# Substitutions in a nanobody against the ParE toxin

The starting design was a nanobody set against the plasmid stabilization system protein ParE from Bacteroidota. All structures and binding outcomes here came from computation, not measurement.

Target sequence: MAYKVVITPEAAEDLEKAFLYYVDHVSNRVAKGFANDLKSTLLDIQKTLFFQIFHQNYRIKSLKKYPYIIFYTLDEVNKLILIKAIFHTSQNPKKYPE

Starting nanobody: QVQLVESGGGLVQPGGSLRLSCVASGFTVSDSIMNWFRQAPGKEREFVAGVFVEAGLTYYADSVKGRFTVSRDDAKNTVYLQMNSLKPEDTGVYYCKRPGANPDDDLWGQGTQVTVSS

Co-folded model of the target and the binder:
């Protein structure tokens, strides 16, 4: 059974800000590229699950073409992928989730 | 002109259900992020639910998770909020929103009143 992706309100806000940055400052085409890269990356997480451990049970996966990192945890009992944060790669590491 | 129009609000008893509609014109909902917000009397607007179609994501405030469901009908350019197991604390004006990069660029509907009381 495939794991279900669940996103927290905080991570959803991060995602919205990133997408809207591209809409406002670049173009709709580039913004859609970001959304597609995000969607593809979430599918990769569903397929592999156990990407690089960042801290304790937090794991990370970078987008392929866009400078963003997805922070997630796994709930193996309920088969959930919990998306905790989405940060730009140039952001201060102190803002990373603990 | 771009516009959002909500409908489907009303008076309902606790435990009841309502489905709100948000019809968009001047842009395509499937290309957008769409949110639902609500505002109780004397309180600030609060996030309820969101959908990011291109990324295939829906997300919910903790207070409504498991009771509310966001959906869309791309042919009608409409986003829906299905509200089940309604509680008095769900009372308020419900707005749909297309967020912009800045708050001044947010597109809001006029709102639809939801009242949950016995």
């Amino acid at each position: 059974m495939a794991y279900k992706v669940v996103i927290t309100p905080e991570a959803a806000e991060d995602l919205e800000k990133a997408f809207l940055y591209y809409v406002d400052h670049v173009s709709n085409r580039v913004a859609k590229g970001f959304a597609n890269d995000l969607k593809s990356t979430l599918l990769d997480i569903q397929k592999t699950l156990f990407f690089q451990i960042f801290h304790q049970n937090y794991r990370i996966k970078s987008l392929k073409k866009y400078p963003y990192i997805i922070f997630y945890t796994l709930d193996e009992v309920n088969k959930l992928i919990l998306i905790k944060a989405i940060f730009h790669t140039s952001q201060n590491p102190k803002k990373y989730p603990e | 002109q771009v516009q959002l129009v909500e409908s489907g609000g009303g008076l309902v008893q606790p435990g009841g259900s309502l489905r709100l509609s948000c019809v968009a014109s001047g842009f395509t909902v499937s290309d957008s992020i769409m949110n639902w917000f609500r505002q109780a009397p004397g309180k600030e607007r609060e996030f309820v639910a969101g959908v990011f179609v291109e990324a295939g994501l829906t997300y919910y405030a903790d207070s409504v998770k498991g009771r509310f469901t966001v959906s869309r009908d791309d042919a009608k350019n409409t986003v829906y909020l299905q509200m089940n197991s309604l509680k008095p604390e769900d009372t308020g004006v419900y707005y749909c929103k297309r967020p912009g990069a800045n708050p001044d660029d947010d597109l809001w509907g006029q709102g639809t009143q939801v009242t949950v009381s016995s």

The nanobody sat on a mostly helical surface. In CDR1, Asp31 formed a salt bridge with target Lys32, Ile33 lay against target Glu16 and Phe19, and Asn35 hydrogen-bonded to that glutamate. In CDR2, Phe52 occupied a hydrophobic patch, Leu57 met target Leu42, and Tyr59 also hydrogen-bonded to target Glu16. CDR3 covered target Leu20 and Asp24, with binder Asp105 close to the latter's like charge.

Each mutant was built on and compared with the incumbent, the best design so far. Substitutions always refer to the nanobody.

## Ile33 to Leu and Phe52 to His

This mutant underperformed badly in silico and yielded no reliable pose. Phe52 had nestled among target Leu15, Phe19, Ala35 and Leu38. A polar histidine probably suited that greasy patch poorly, although its effect was not separated from that of Leu33.

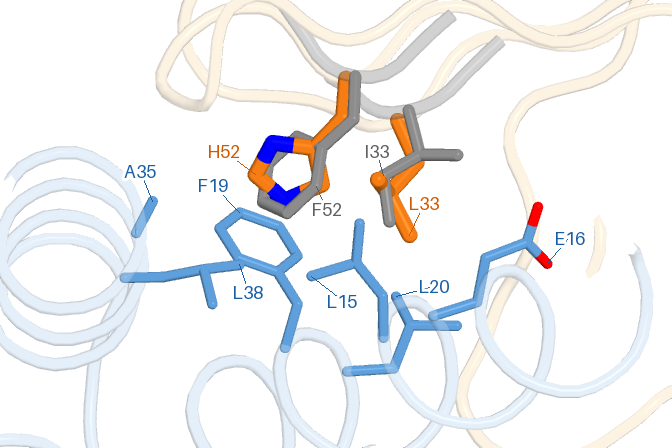
Phe52 to His and Ile33 to Leu, with old side chains in gray, new ones in orange, and target residues including Leu15, Glu16 and Phe19 in blue. Dashes in these pictures mark polar contacts in a single prediction; the discussion ignores those that don't recur across predictions.

## Ile33 to Leu

Predicted binding was weaker with Ile33 to Leu alone. Leucine kept target Glu16 and Phe19 and reached Leu15, but the nanobody shifted and its Tyr59 lost the hydrogen bond to target Glu16. Moving the side chain's branch point may have unsettled the surrounding fit.

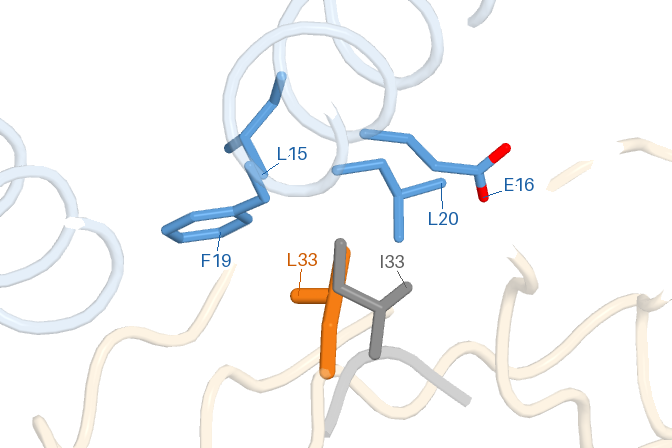
Ile33 to Leu beside target Leu15, Glu16, Phe19 and Leu20.

## Tyr59 to Val and Gly100 to Phe

The calculation disfavored this pair. Tyrosine had spanned target Ile7, Ala12 and Glu16, whereas the short valine reached only Ala12. Target Glu16 lost its hydrogen bonds to binder positions 59 and 35. Phe100, like glycine, only grazed target Leu20, making valine the likelier cause.

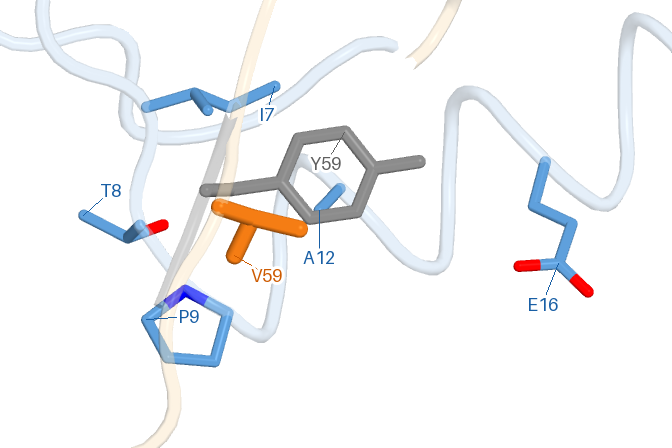
Tyr59 to Val near target Ile7, Ala12 and Glu16.

## Tyr59 to Phe

Tyr59 to Phe was predicted to bind far worse, and the nanobody could not be placed confidently. Phenylalanine retained the ring but lacked the hydroxyl, which suggested that the hydrogen bond to target Glu16 mattered. The contacts did not explain why the valine mutant had suffered less.

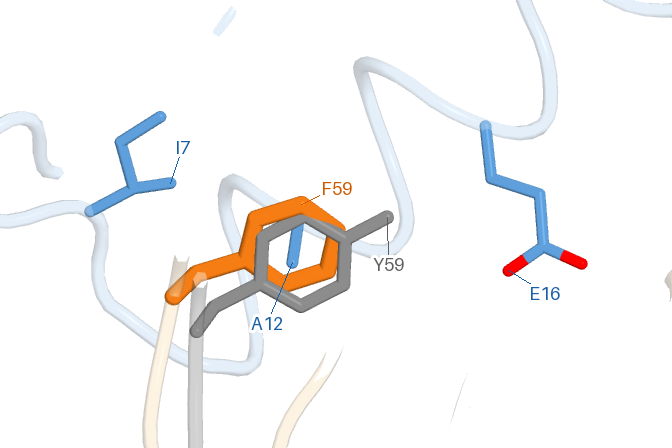
Tyr59 to Phe with target Ile7, Ala12 and Glu16.

## Ala55 to Asn, Thr58 to Ser and Pro99 to Leu

Together these substitutions were predicted to diminish binding sharply. Ala55 had brushed target Ala35, Leu38 and Lys39, Thr58 had skimmed target Ile7, and Pro99 had rested on target Leu20. Added polarity at 55 or a looser CDR3 could have hurt, but without a dependable pose the cause stayed open.

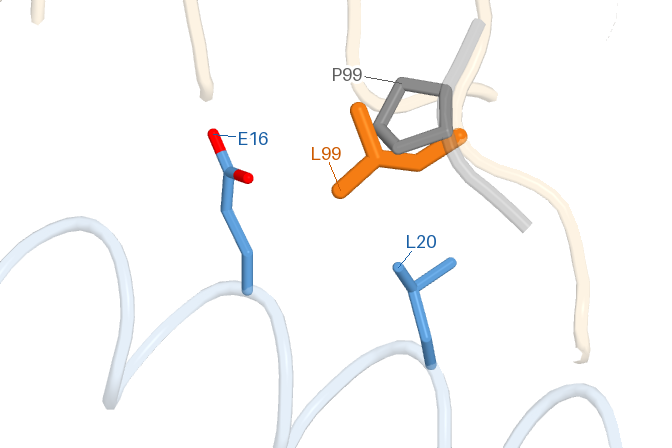
Pro99 to Leu, overlaid on the earlier design's pose, near target Glu16 and Leu20.

## Phe52 to Tyr

Phe52 to Tyr was strongly disfavored by the calculation, leaving no trustworthy pose. The only addition was a hydroxyl on the ring that had faced target Leu15, Phe19, Ala35 and Leu38. That patch probably offered it neither room nor a hydrogen-bonding partner.

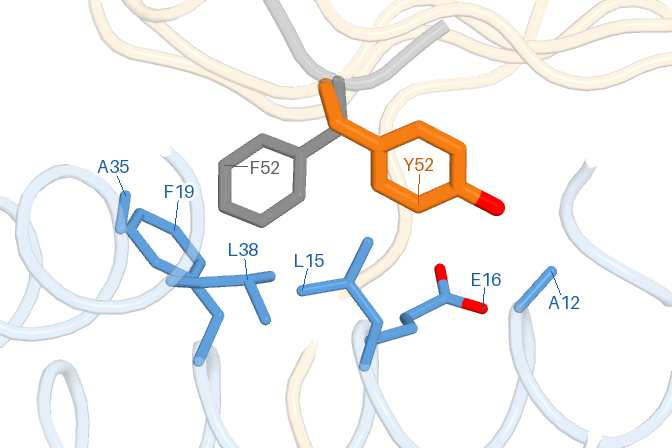
Phe52 to Tyr among target Leu15, Phe19, Ala35 and Leu38.

## Ala55 to Trp

Predicted binding was much weaker with Ala55 to Trp, and the binding geometry became uncertain. Alanine had made only glancing contact with the target helix at Ala35, Leu38 and Lys39. The bulky indole was presumably too large for that gap.

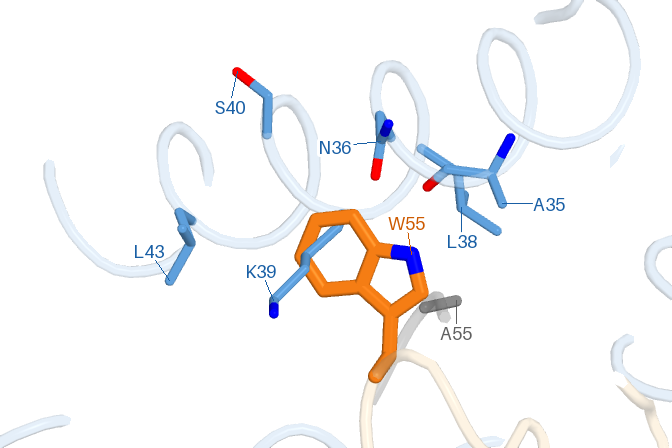
Ala55 to Trp, overlaid on the earlier design's pose, beside target Ala35, Leu38 and Lys39.

## Gly100 to Ser

Gly100 to Ser left predicted binding essentially unchanged and was not kept. Glycine had grazed target Leu20, and serine added only a light touch on target Asp24, consistent with a position at the rim.

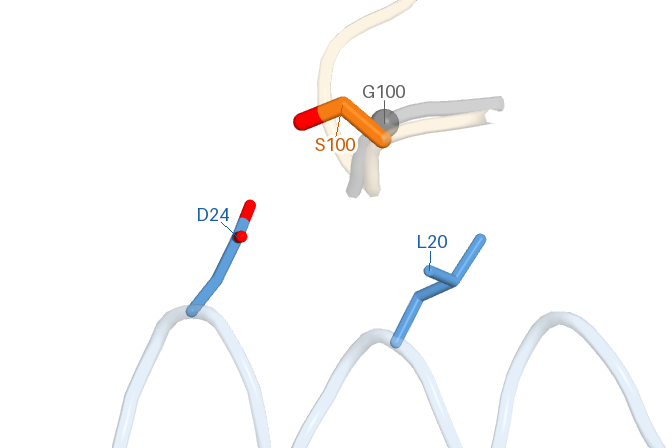
Gly100 to Ser near target Leu20 and Asp24.

## Asp31 to Asn and Gly100 to Pro

This mutant was predicted to bind much worse and had no convincing pose. Asparagine removed the charge that had paired with target Lys32, while proline restricted a flexible point in the CDR3 backbone. Either could have been responsible.

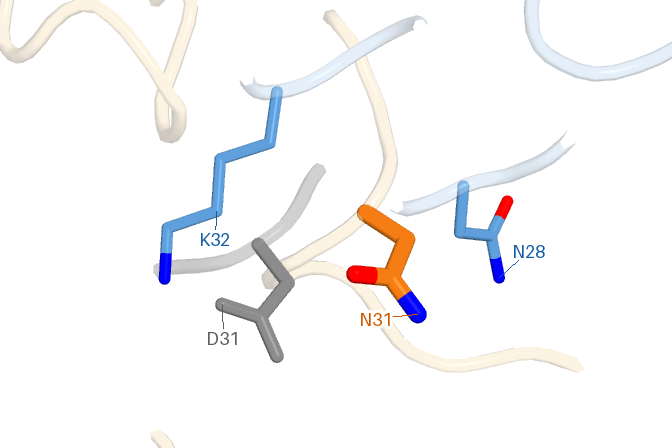
Asp31 to Asn beside target Asn28 and Lys32.

## Glu54 to Asp

Glu54 to Asp outperformed the starting design in silico and became the incumbent. Glutamate had leaned on target Ala35, whereas aspartate lay against target Lys39 and formed a salt bridge with it. The shorter side chain apparently placed the same charge more usefully.

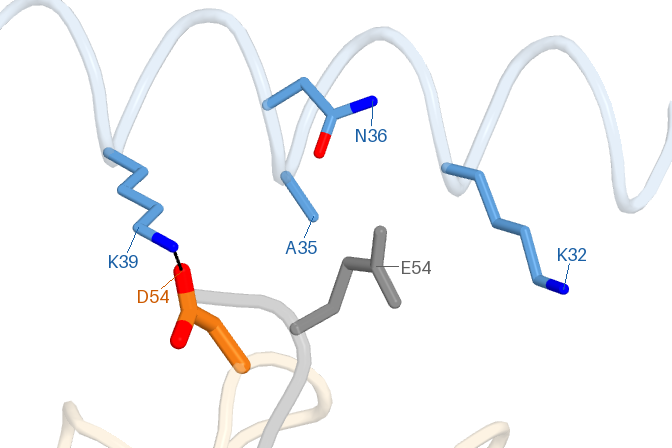
Glu54 to Asp with target Lys32, Ala35 and Lys39.

## Phe52 to Leu, Asp54 to Leu and Ala101 to Ser

The calculation favored this combination, and all three substitutions were carried forward. Leu52 stayed on target Leu15, Phe19 and Ala35, while binder Leu57 took over the contact with target Leu38. Leu54 gave up the salt bridge to target Lys39 and settled against target Lys32, plausibly along its hydrocarbon stem.

Ala101 had simply rested on target Asp24. Serine hydrogen-bonded to that residue and to the backbone of target Leu20, a sensible match for a polar edge. This mutant alone could not apportion the gain.

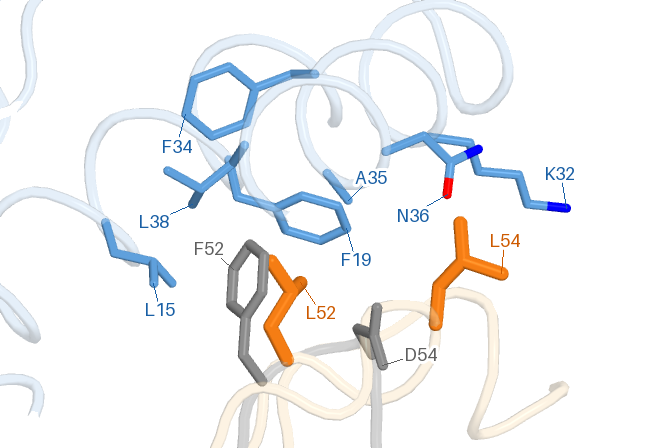
Phe52 to Leu and Asp54 to Leu against target Leu15, Phe19, Lys32 and Ala35.

## Ala55 to Ile and Gly100 to Thr

These substitutions were predicted to boost binding, and both joined the incumbent. Ile55 met target Ala35 and Lys39, as alanine had by then, perhaps filling the space more fully without tryptophan's bulk. Thr100 only skimmed target Leu20 and Asp24, but its neighbors Pro99 and Ser101 gained packing against that leucine. Binder Leu57 traded target Leu38 for Ile7, and binder Leu52 lost target Leu15. Neither substitution could be credited separately.

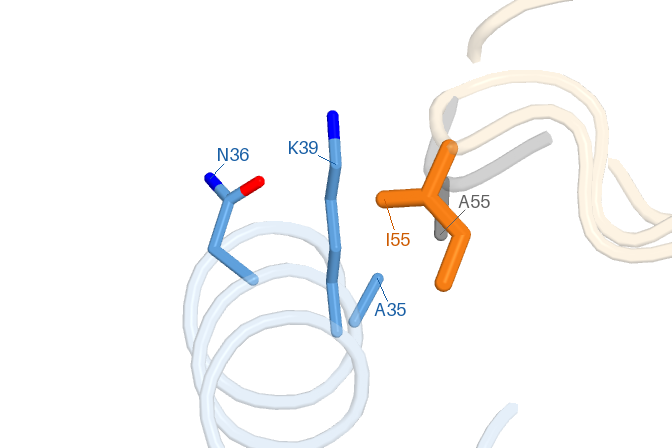
Ala55 to Ile beside target Ala35, Asn36 and Lys39.

## Tyr59 to Glu

With Tyr59 to Glu, predicted binding was far weaker. The ring had covered target Ile7, Ala12, Leu15 and Glu16, while glutamate scarcely reached target Pro9 and Ala12. The hydrogen bonds from binder positions 59 and 35 to target Glu16 disappeared. Repulsion between the carboxylates may have compounded the lost packing.

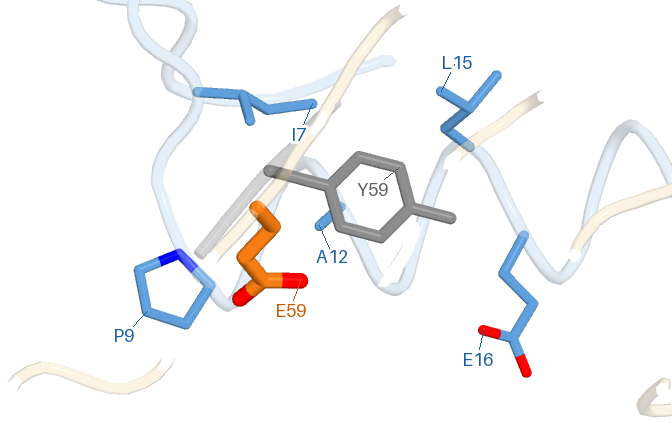
Tyr59 to Glu near target Ile7, Pro9, Ala12 and Glu16.

## Leu54 to Asp

The Leu54 to Asp reversion underperformed the incumbent by a wide margin in silico. Aspartate kept the contact with target Lys32 and even formed a salt bridge there, but the nanobody moved. Its Leu57 left target Ile7 and Leu42, and its Pro99 left target Leu20. Aspartate had beaten glutamate in an earlier background, but here leucine seemed to support the wider packing better.

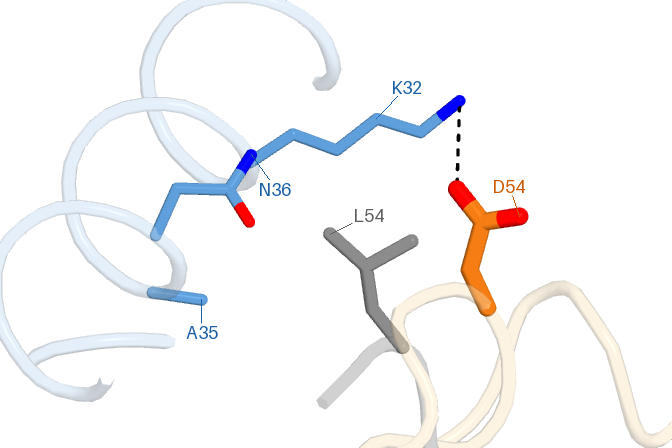
Leu54 to Asp with target Lys32, Ala35 and Asn36.

## Ile33 to Pro and Leu57 to Gly

The calculation heavily disfavored this pair. Proline retained isoleucine's contacts with target Glu16, Phe19 and Leu20, but glycine had no side chain to reach target Ile7 and Leu42. The pose changed, and binder Leu52 slid off target Phe19 and Ala35. Lost hydrophobic contact was a plausible cause, though proline might also have strained CDR1.

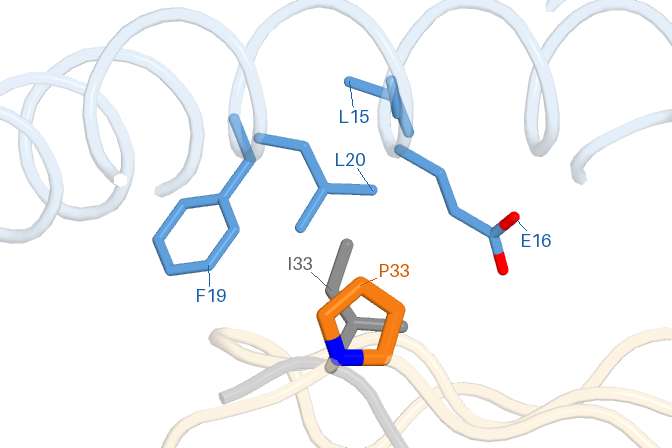
Ile33 to Pro beside target Glu16, Phe19 and Leu20.

## Leu52 to Ile and Pro99 to Val

This mutant was predicted to bind far worse. Position 52 kept target Phe19 but exchanged Ala35 for Leu15, and position 99 moved from target Leu20 to Glu16. The nanobody shifted, pulling its Leu57 off target Ile7 and Leu42. Branching near the backbone or the loss of proline's rigidity may have spoiled the fit.

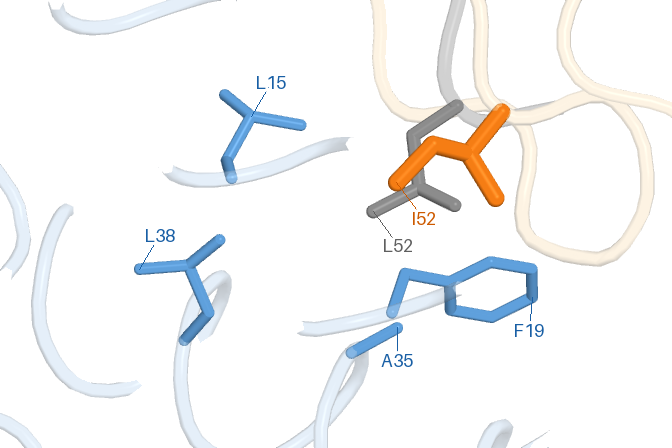
Leu52 to Ile among target Leu15, Phe19, Ala35 and Leu38.

## The final design and what ParE wants

The best design carried Phe52 to Leu, Glu54 to Leu, Ala55 to Ile, Gly100 to Thr and Ala101 to Ser. Its predicted binding was far stronger than the starting design's, and its interface was modelled with confidence.

Final nanobody: QVQLVESGGGLVQPGGSLRLSCVASGFTVSDSIMNWFRQAPGKEREFVAGVLVLIGLTYYADSVKGRFTVSRDDAKNTVYLQMNSLKPEDTGVYYCKRPTSNPDDDLWGQGTQVTVSS

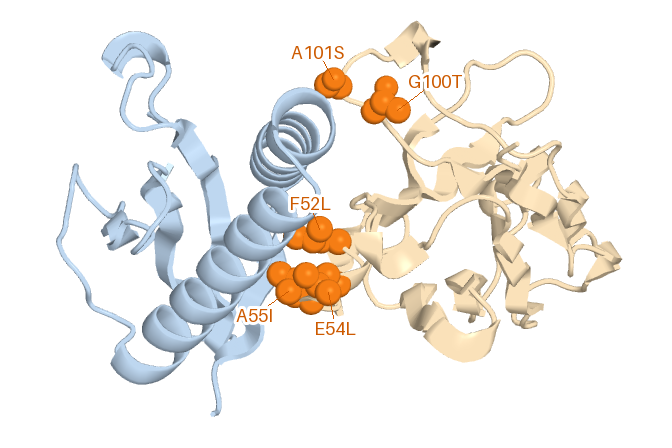
The final complex, with the target in pale blue, the nanobody in pale orange, and side chains that differ from the start as orange spheres.

The predictions favored a largely hydrophobic CDR2: Leu52 on target Phe19 and Ala35, Leu54 on target Lys32, Ile55 on target Ala35 and Lys39, and Leu57 on target Ile7 and Leu42. Binder Ile33 and Pro99 extended this packing over target Leu20.

Around that core they favored matched polar groups: Tyr59 and Asn35 hydrogen-bonding to target Glu16, Asp31 pairing with target Lys32, and Ser101 hydrogen-bonding to target Asp24 and His25. Single substitutions gave the clearest support for binder Tyr59, Leu54 and Ile33, while position 100 tolerated small polar residues.

The calculations argued against polar rings at 52, a very bulky residue at 55, and replacing the tyrosine at 59. They also cautioned against accepting a new salt bridge at the expense of packing elsewhere.